Reshaping an antibody's contacts with a ThiS family protein

The surface this antibody covered on its target, a ThiS family protein from Eubacteriales, took in parts of several strands, the neighbouring helices and loops, and the C-terminal tail. It mixed hydrophobic side chains with small polar residues and glycines. All the structures and outcomes here were computed, and none was measured.

Target sequence: MSKIFYYGALREITGRKEEVFDIHDVKGCLASIRVKYGRLAYKEARRSLITLNGISIVSLDNYRTKVKPEDEVRFLTVCGGG

Starting antibody Fv: VH: QVQLQESGPGLVKPSETLSLTCTVSGGSISSGHLFWGWIRQPPGKGLEWIGSIFFTRFPFYNPSLKSRVTISVDTSKNQFSLKMNSMTAADTAVYYCARDIGYKDSNGRFMLLFAFGYWGQGTLVTVSS VL: QSALTQPPSVSGAPGQRVAISCTGSSASIGSKNYVHWYQQLPRTAPKLLIYGNSNRPSGVPDRFSGSQSGTSASLVITGLQPEDEADYFCQSLDDIFIEVVFGTGTKVTVL

A model of the two together, with the target as the first chain:
């Protein structure tokens, strides 16, 4: 099970700081968020700066980036629409 | 070696907009997936983070300032800029631009520490009639 | 809005040890966010002194050390030198809205 951390607007939408999902890649993480919290959460998650263990997924395989058990995925949601 | 230099007016009238530019040399603003920030310091006081932009496209702002702050990037000029609306005397400060330390793990991948390793010399902005 | 708390000043004689505390919250230092330290000499820009709680950038003497525990961090200067007289700021992240937060600052005086 991998830890997922929510920041900014995504923390408010999900009502959580963190949770645990059984996921194998970032795309699977996004799908789990959509299923559990709906389209708004999914949209905010896709707009976020996403890191795996502190490394931006842009520097990895983006949404195909593999996620192992005990990995930490962070959704650093940008300061959007005021 | 990366160097940063602030430029812009030293005097701004109350209610007007401050516009500052940070010119980057010795490195590309669009490479390295780096965090670029603006920090200010009122005379004799502490440091206050204004905002930062990651990899030219993910802006983050100090919540107390976000309603009047915009950070933008011009990759063709290798610059990033600060606009701050509705200036008051309380906004009188030295303004610094800064870059993320650029820490790489053993595989050469940038790890975000949110630490500012490179700073401009600072520019004093006075808000006065 | 939640600046990290530092003592306003500390002092020591040359060769002595001084320590500077940096106290945050459960949303900042207590959320396992890294703590960084900056040295600011008079009329100069801040200089990164310690990053990632305890790492020294190249060129920083090993008499400077950092640590973190719970909601607090500490900067220790051993073998205090006259050139260490400066302002010192800690810095971390506050998780609530991805806010970079600085400490209130500590003036180190060498007696």
């Amino acid at each position: 099970m991998s830890k997922i951390f929510y920041y900014g607007a995504l923390r408010e939408i999900t009502g959580r700081k963190e949770e645990v999902f059984d996921i194998h890649d970032v795309k699977g993480c996004l799908a789990s968020i959509r299923v559990k919290y709906g389209r708004l959460a999914y949209k905010e998650a896709r707009r976020s700066l996403i890191t795996l263990n502190g490394i931006s997924i842009v520097s990895l395989d983006n949404y195909r980036t593999k996620v192992k058990p005990e990995d930490e995925v962070r959704f650093l949601t940008v300061c959007g629409g005021g | 070696q990366v160097q940063l230099q602030e430029s812009g007016p030293g005097l701004v009238k109350p209610s007007e907009t401050l516009s500052l530019t940070c010119t980057v040399s010795g490195g590309s603003i669009s490479s390295g997936h780096l965090f670029w920030g603006w920090i200010r310091q009122p005379p004799g006081k502490g440091l206050e983070w204004i905002g930062s932009i990651f990899f030219t496209r993910f802006p983050f702002y100090n919540p107390s300032l976000k309603s009047r702050v915009t950070i933008s990037v011009d990759t063709s000029k290798n610059q990033f800029s600060l606009k701050m609306n509705s200036m008051t005397a309380a906004d009188t400060a030295v303004y610094y631009c800064a870059r993320d330390i650029g820490y790489k793990d053993s595989n050469g991948r940038f790890m975000l520490l949110f630490a500012f390793g490179y700073w401009g010399q600072g520019t004093l902005v006075t808000v006065s009639s | 809005q939640s600046a990290l708390t530092q003592p306003p000043s500390v002092s020591g004689a040359p060769g002595q040890r001084v320590a500077i505390s940096c106290t945050g919250s459960s949303a900042s230092i207590g959320s396992k966010n890294y703590v960084h330290w900056y040295q600011q000499l008079p009329r100069t820009a801040p200089k990164l002194l310690i990053y990632g709680n305890s790492n020294r950038p190249s060129g920083v003497p090993d008499r400077f050390s950092g640590s973190q525990s719970g909601t607090s961090a500490s900067l220790v200067i051993t073998g205090l030198q006259p050139e260490d007289e400066a302002d010192y700021f800690c810095q971390s992240l506050d998780d609530i809205f991805i806010e970079v937060v600085f400490g209130t600052g500590t003036k180190v005086t060498v007696l």

Heavy-chain residues carry the prefix H: and light-chain residues L:, while target residues have none. Numbering is sequential along each chain and follows no antibody scheme. A script chose the swaps, and each trial was built on and compared with the template, meaning the best design up to that point.

Trial 1. H:F58->M was paired with L:D95->Q. The phenylalanine, in CDR-H2, had rested against S48, L49 and V78, and the CDR-L3 aspartate against Y7. Within the antibody, these changes greatly decreased its predicted affinity for the target. The variant could not be placed reliably, so its contacts were unknown. Losing either a flat ring or a negative charge could have been responsible.

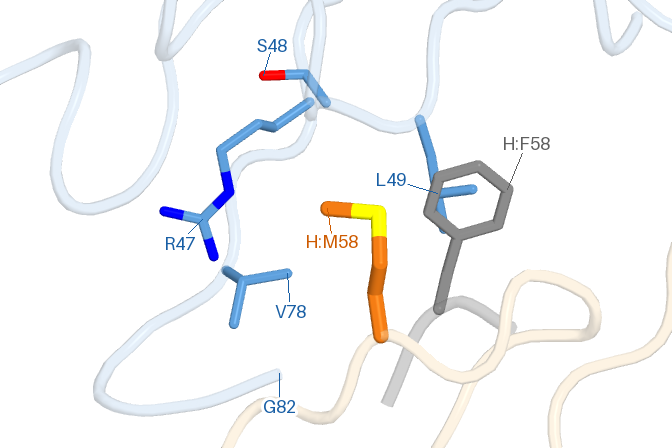
H:F58->M near R47, S48, L49, V78 and G82, with the old side chain gray, the new one orange and target residues blue. Here and below, any dashes link polar atoms that lie close in one sampled model; the text goes by what most predictions agree on, which may be fewer bonds.

Trial 2. H:F54->V and H:F58->V replaced two CDR-H2 rings, the first touching L49 and S56, the second S48, L49 and V78. In simulations of the complex, the variant bound far less favorably than the template. No dependable arrangement emerged. Valine is hydrophobic but short, and the pair probably could not cover L49 as the rings had.

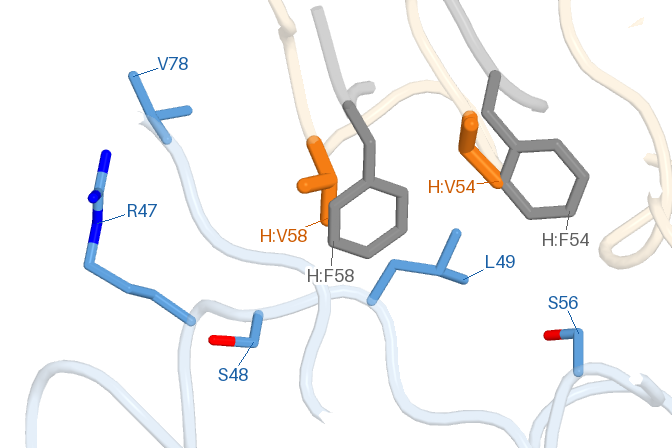
H:F54->V and H:F58->V near S48, L49, S56 and V78.

Trial 3. H:F58->L came with H:F60->L. Both phenylalanines had contacted L49 and V78, with H:F58 also reaching S48 and H:F60 reaching L76. The pair was likely, by prediction, to be highly detrimental to binding. The variant's position was again uncertain. Leucine keeps much of phenylalanine's greasiness, so ring size or flatness may have mattered at one or both sites.

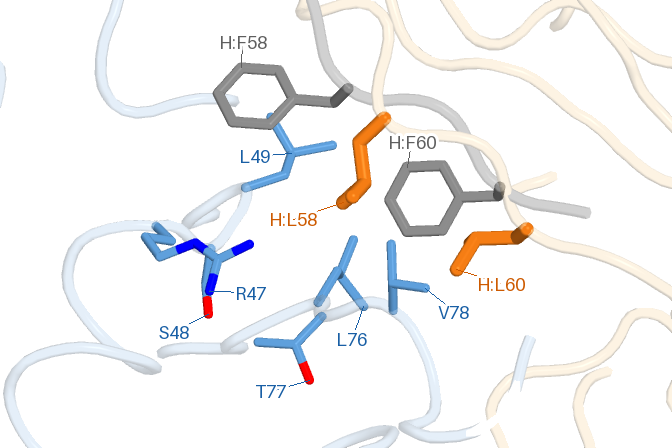
H:F58->L and H:F60->L near S48, L49, L76 and V78.

Trial 4. H:M111->A shortened a CDR-H3 side chain that had lain against G54. The change decreased the antibody's predicted affinity, and the complex could not be modelled with confidence. Glycine leaves its backbone exposed for a partner to cover, and alanine was probably too small to do so.

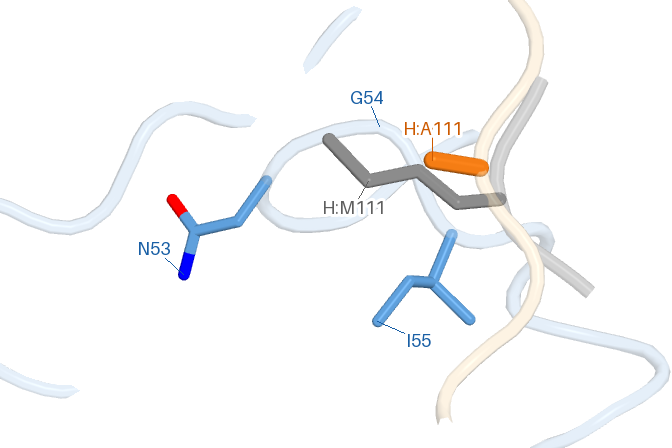
H:M111->A beside N53, G54 and I55.

Trial 5. H:L112->A was combined with L:F97->I. The CDR-H3 leucine had formed a backbone-to-backbone hydrogen bond with G54, and the CDR-L3 phenylalanine had leaned on G8. In simulations, this variant bound much less favorably than the template, with no trustworthy structure to inspect. Alanine can make the same backbone bond in principle, so lost bulk at either site was a plausible cause.

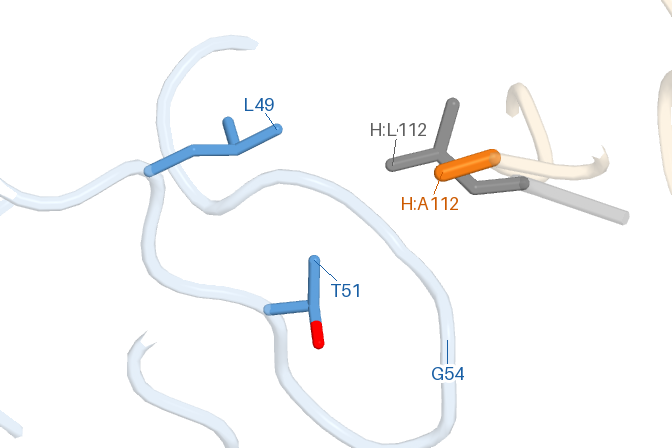
H:L112->A near L49, T51 and G54.

Trial 6. H:F54->L altered the ring beside L49 and S56, while L:I98->T altered a CDR-L3 residue touching Y7 and L76. Together they were predicted to be strongly detrimental to binding. The new contacts could not be established. Both swaps reduced nonpolar surface, and threonine added a hydroxyl in hydrophobic company, so either might have hurt.

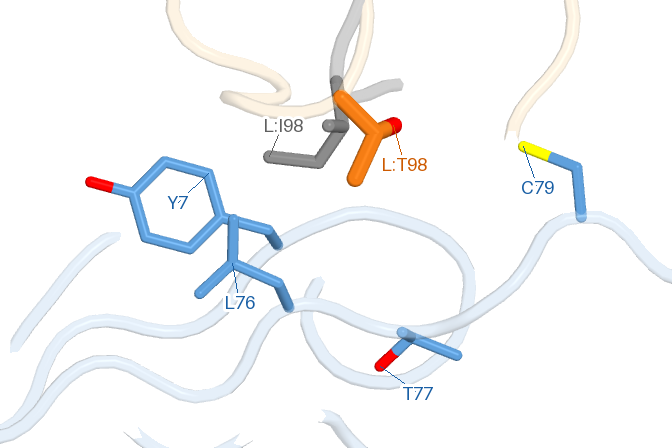
L:I98->T near Y7, L76, T77 and C79.

Trial 7. H:R109->H and H:M111->L changed CDR-H3 residues that had touched I55 and G54, respectively. These changes increased the antibody's predicted affinity, and both entered the template. Histidine kept I55 and added L60, leucine stayed against G54, and H:Y61 picked up G81. A compact, mostly uncharged ring may have suited those hydrophobic neighbours better than arginine, though neither swap was tested alone.

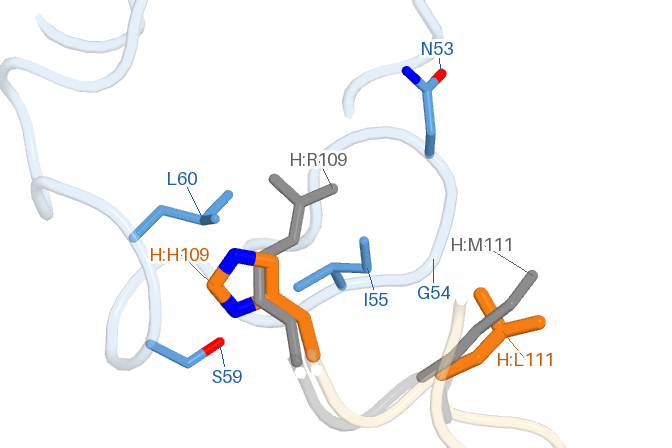
H:R109->H and H:M111->L near G54, I55, S59 and L60.

Trial 8. H:F58->Y and H:F60->Y added hydroxyls to the rings covering S48, L49, L76 and V78. The simulated variant bound far less favorably than the template. H:Y60 hydrogen-bonded to the L76 backbone but left L49, and H:Y58 left V78. The antibody shifted, separating H:H33 and H:F55 from V58, and H:F54 from S56. Accommodating one or both hydroxyls apparently cost more than the new bond returned.

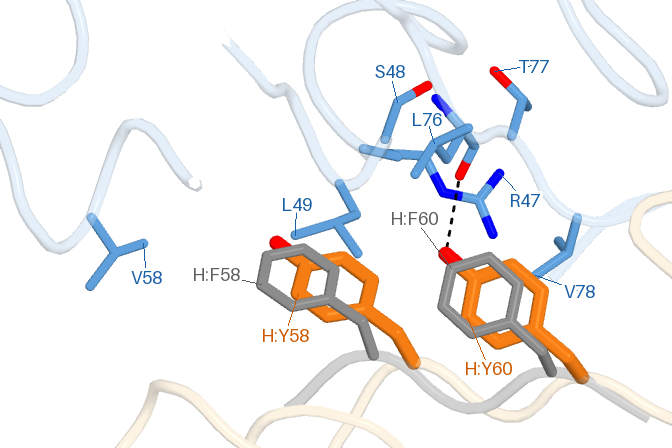
H:F58->Y and H:F60->Y near S48, L49, V58, L76 and V78.

Trial 9. L:G30->Y changed a CDR-L1 position with no regular target contact, and L:I98->S changed the residue against Y7 and L76. The combination was predicted to be detrimental to binding. The tyrosine found no lasting partner, serine only grazed Y7 and L76, and L:D95 lost Y7. Thinner hydrophobic packing at L:98 was the more visible explanation, although the swaps were not separated.

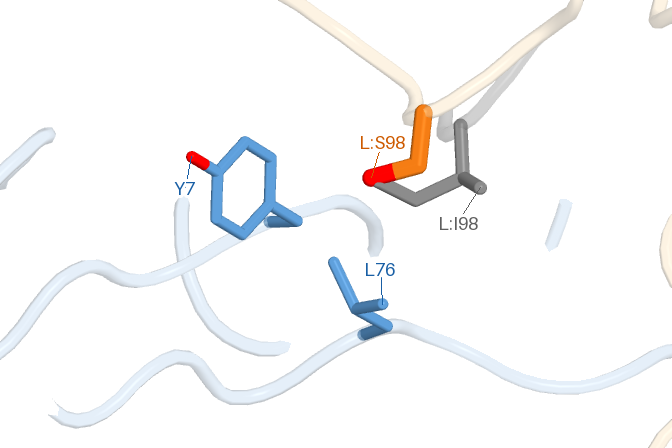
L:I98->S beside Y7 and L76.

Trial 10. H:F55->G removed a CDR-H2 ring from V58, and H:F110->Y modified a CDR-H3 ring that only brushed G54 and I55. The changes raised the predicted affinity, and both were carried forward. Glycine made no persistent contact, while tyrosine extended its light touch to S56. Those contacts did not explain the gain, but they showed that the design could manage without the H:55 ring.

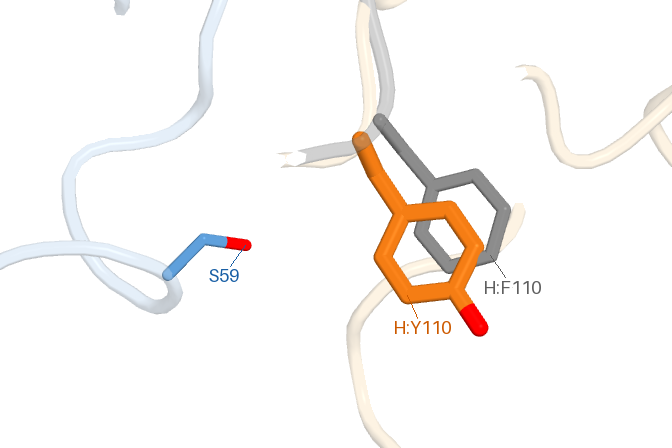
H:F110->Y with target residue S59.

Trial 11. H:F60->Y was paired with L:K32->G. The phenylalanine had covered L49, L76 and V78, whereas the CDR-L1 lysine had no consistent partner on the target. In simulations, the variant bound much less favorably than the template. Tyrosine kept those neighbours and bonded to the L76 backbone, but H:H33 lost S59, hydrogen bond included, and L:F97 lost G8. The hydroxyl may have nudged the interface out of register, though the glycine could also have contributed.

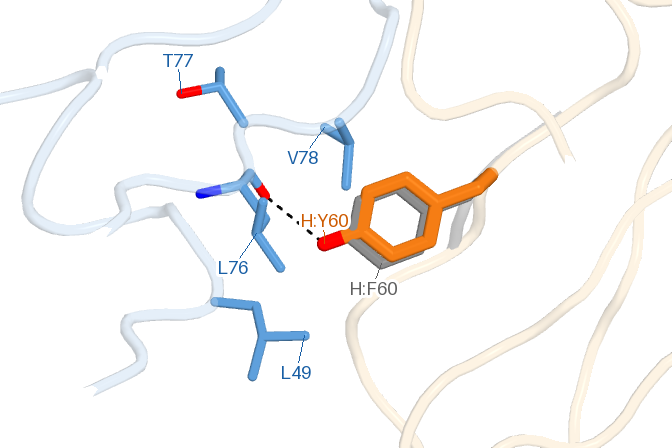
H:F60->Y near L49, L76, T77 and V78.

Trial 12. H:F60->Y and L:I98->S changed residues that shared L76, the former also touching L49 and V78, the latter Y7. Binding was predicted to suffer greatly. Tyrosine again bonded to the L76 backbone but left L49, and serine held no stable contact. H:F58 and H:P59 lost V78, and L:I96 lost its backbone bond to G8. Every H:Y60 variant had now formed that L76 bond while shedding other contacts, suggesting a poor trade.

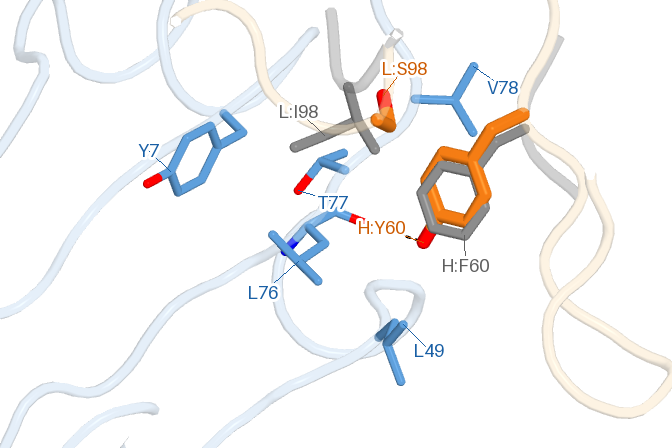
H:F60->Y and L:I98->S near Y7, L49, L76 and V78.

Trial 13. H:F58->V replaced the ring against S48, L49 and V78, and L:K32->M replaced the lysine that lacked a steady contact. The changes sharply lowered the predicted affinity. Valine reached only L49, and methionine gained no partner. Although H:L112 picked up L49, H:F60 lost V78, and the hydrogen bonds from H:H33 to S59 and L:I96 to G8 disappeared. Valine was probably too short to span this patch, unsettling contacts farther away.

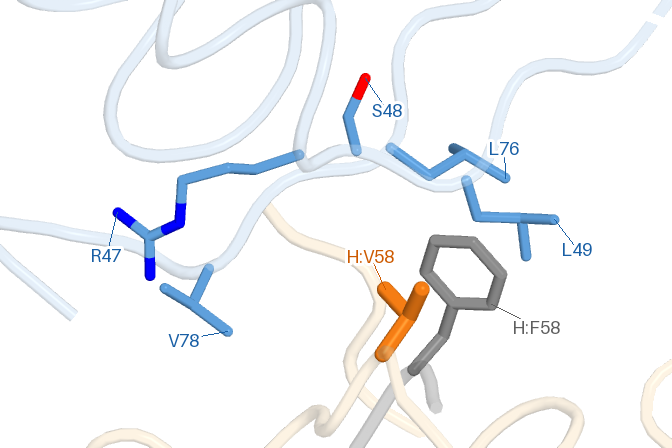
H:F58->V near S48, L49, L76 and V78.

Trial 14. H:Y61->N changed a CDR-H2 residue by then only skimming C79, and H:L112->R changed the one whose backbone bonded to G54. The simulated variant bound far less favorably than the template, and its placement was unreliable. A charged arginine near L49 and L76 might have been hard to bury, but losing the tyrosine could also have mattered.

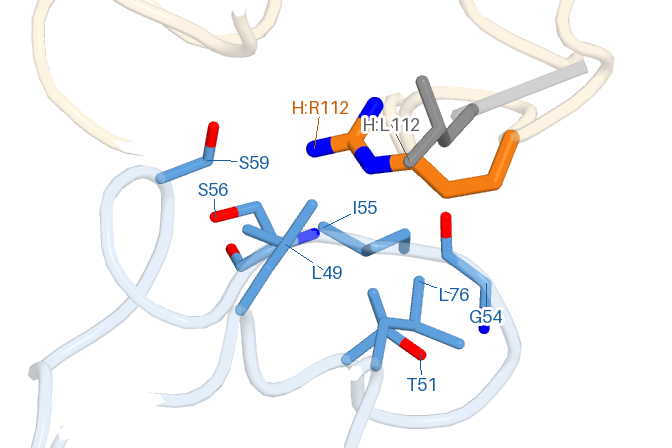
H:L112->R, laid onto the earlier design's pose, near L49, T51, G54 and L76.

Trial 15. H:F58->Y came with H:P59->V. The phenylalanine had touched S48, L49 and V78, and the adjacent proline V78. The pair was likely to be about neutral for predicted binding, so the template stayed. Tyrosine preserved the ring's contacts, while valine exchanged packing against V78 for a backbone hydrogen bond with C79. Unlike proline, valine has a backbone NH to donate, but the new bond brought no evident net benefit.

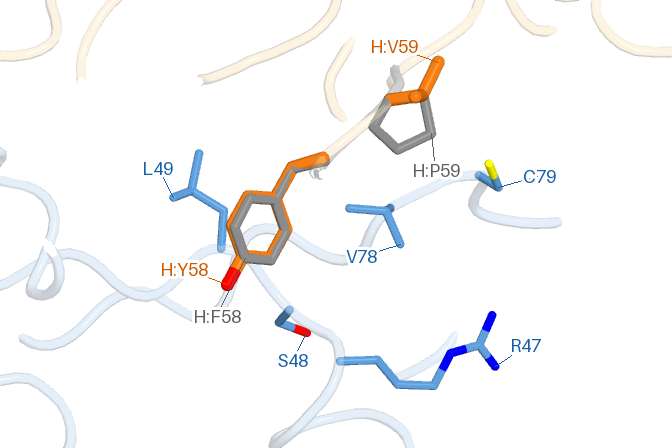
H:F58->Y and H:P59->V near S48, L49, V78 and C79.

Trial 16. H:F58->Y was made alone, on the ring touching S48, L49 and V78. The change left the predicted affinity essentially unaltered and was not kept. All those contacts survived, suggesting that this position had room for a hydroxyl as long as the ring remained. That pointed to H:F60->Y as the likelier problem in trial 8, although the template had changed since.

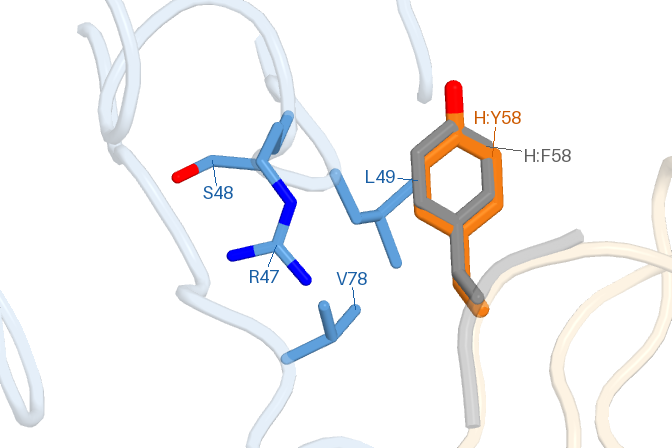
H:F58->Y beside R47, S48, L49 and V78.

Trial 17. H:Y110->F restored the original residue at a site lightly touching G54, I55 and S56, and H:L111->Y enlarged the side chain against G54. In simulations, the variant bound much less favorably than the template. Both kept their neighbours, but L:I96 lost its backbone bond to G8 and L:F97 also left G8. Since earlier templates had accommodated H:F110, the bulky H:Y111 was the stronger suspect, perhaps tilting the light chain away.

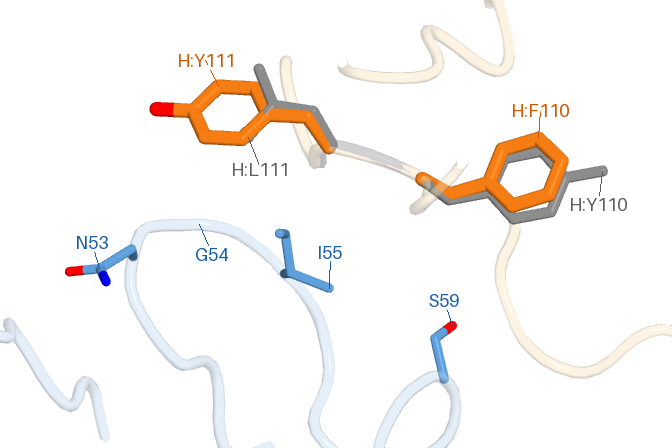
H:Y110->F and H:L111->Y near N53, G54, I55 and S59.

Trial 18. L:V100->W enlarged a CDR-L3 residue that had no sustained contact with the target. The swap was predicted to be beneficial for binding, and it was kept. Tryptophan also stayed clear of the target, but H:F114 in CDR-H3 now met L76. The effect was probably indirect, with the large ring supporting the neighbouring loop from within the antibody.

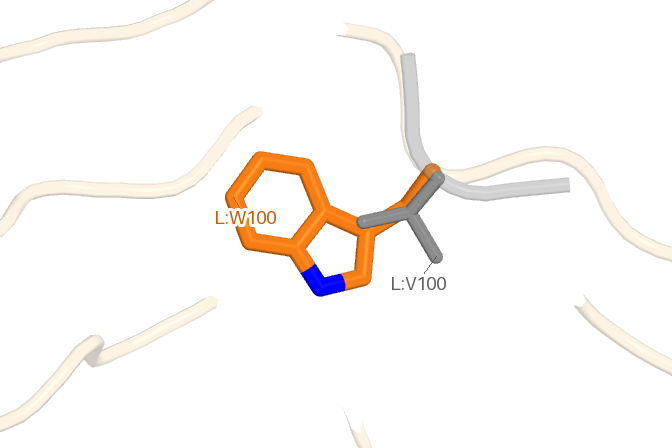
L:V100->W, with no target residue close enough to be drawn.

The design from trial 18 was the best overall, carrying H:F55->G, H:R109->H, H:F110->Y, H:M111->L and L:V100->W. It was predicted to bind far better than the starting antibody, and its interface was modelled with confidence.

Final antibody Fv: VH: QVQLQESGPGLVKPSETLSLTCTVSGGSISSGHLFWGWIRQPPGKGLEWIGSIFGTRFPFYNPSLKSRVTISVDTSKNQFSLKMNSMTAADTAVYYCARDIGYKDSNGHYLLLFAFGYWGQGTLVTVSS VL: QSALTQPPSVSGAPGQRVAISCTGSSASIGSKNYVHWYQQLPRTAPKLLIYGNSNRPSGVPDRFSGSQSGTSASLVITGLQPEDEADYFCQSLDDIFIEWVFGTGTKVTVL

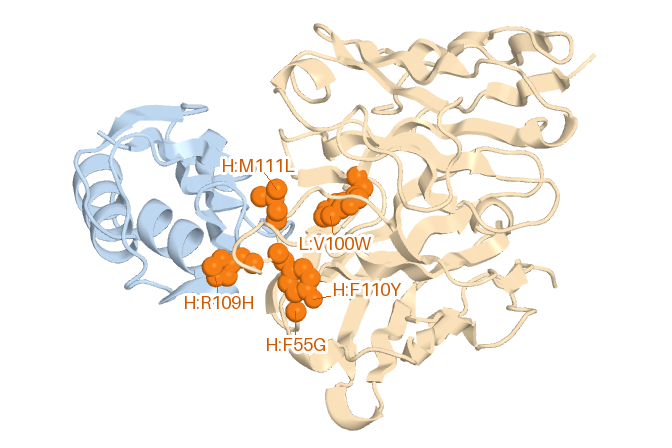
The whole final complex, with the target pale blue, the antibody pale orange and side chains that differ from the start as orange spheres.

On this target, the predictions favored aromatic cover over L49, L76 and V78. H:F54, H:F58 and H:F60 supplied it, joined in the final model by H:F35 and H:F114. Tyrosine served about equally well at H:58, whereas H:60 appeared to need phenylalanine. Around G54, I55 and L60, the favored combination was histidine at H:109 with medium-sized leucines at H:111 and H:112. Across Y7 and L76, it was a hydrophobic isoleucine at L:98, with tryptophan at L:100 apparently helping indirectly.

Polar contacts completed the favored interface: backbone bonds from H:L112 to G54 and L:I96 to G8, a hydrogen bond from H:H33 to S59, and a salt bridge from L:D95 to R11. The predictions argued against aliphatic replacements at H:54, H:58 or H:60, small polar residues at L:98, and alanine or a large ring at H:111. They also disfavored alanine or arginine at H:112, and gaining a hydrogen bond at H:60 at the expense of surrounding contacts. Most of these warnings came from paired swaps, so they were firmest where several trials agreed.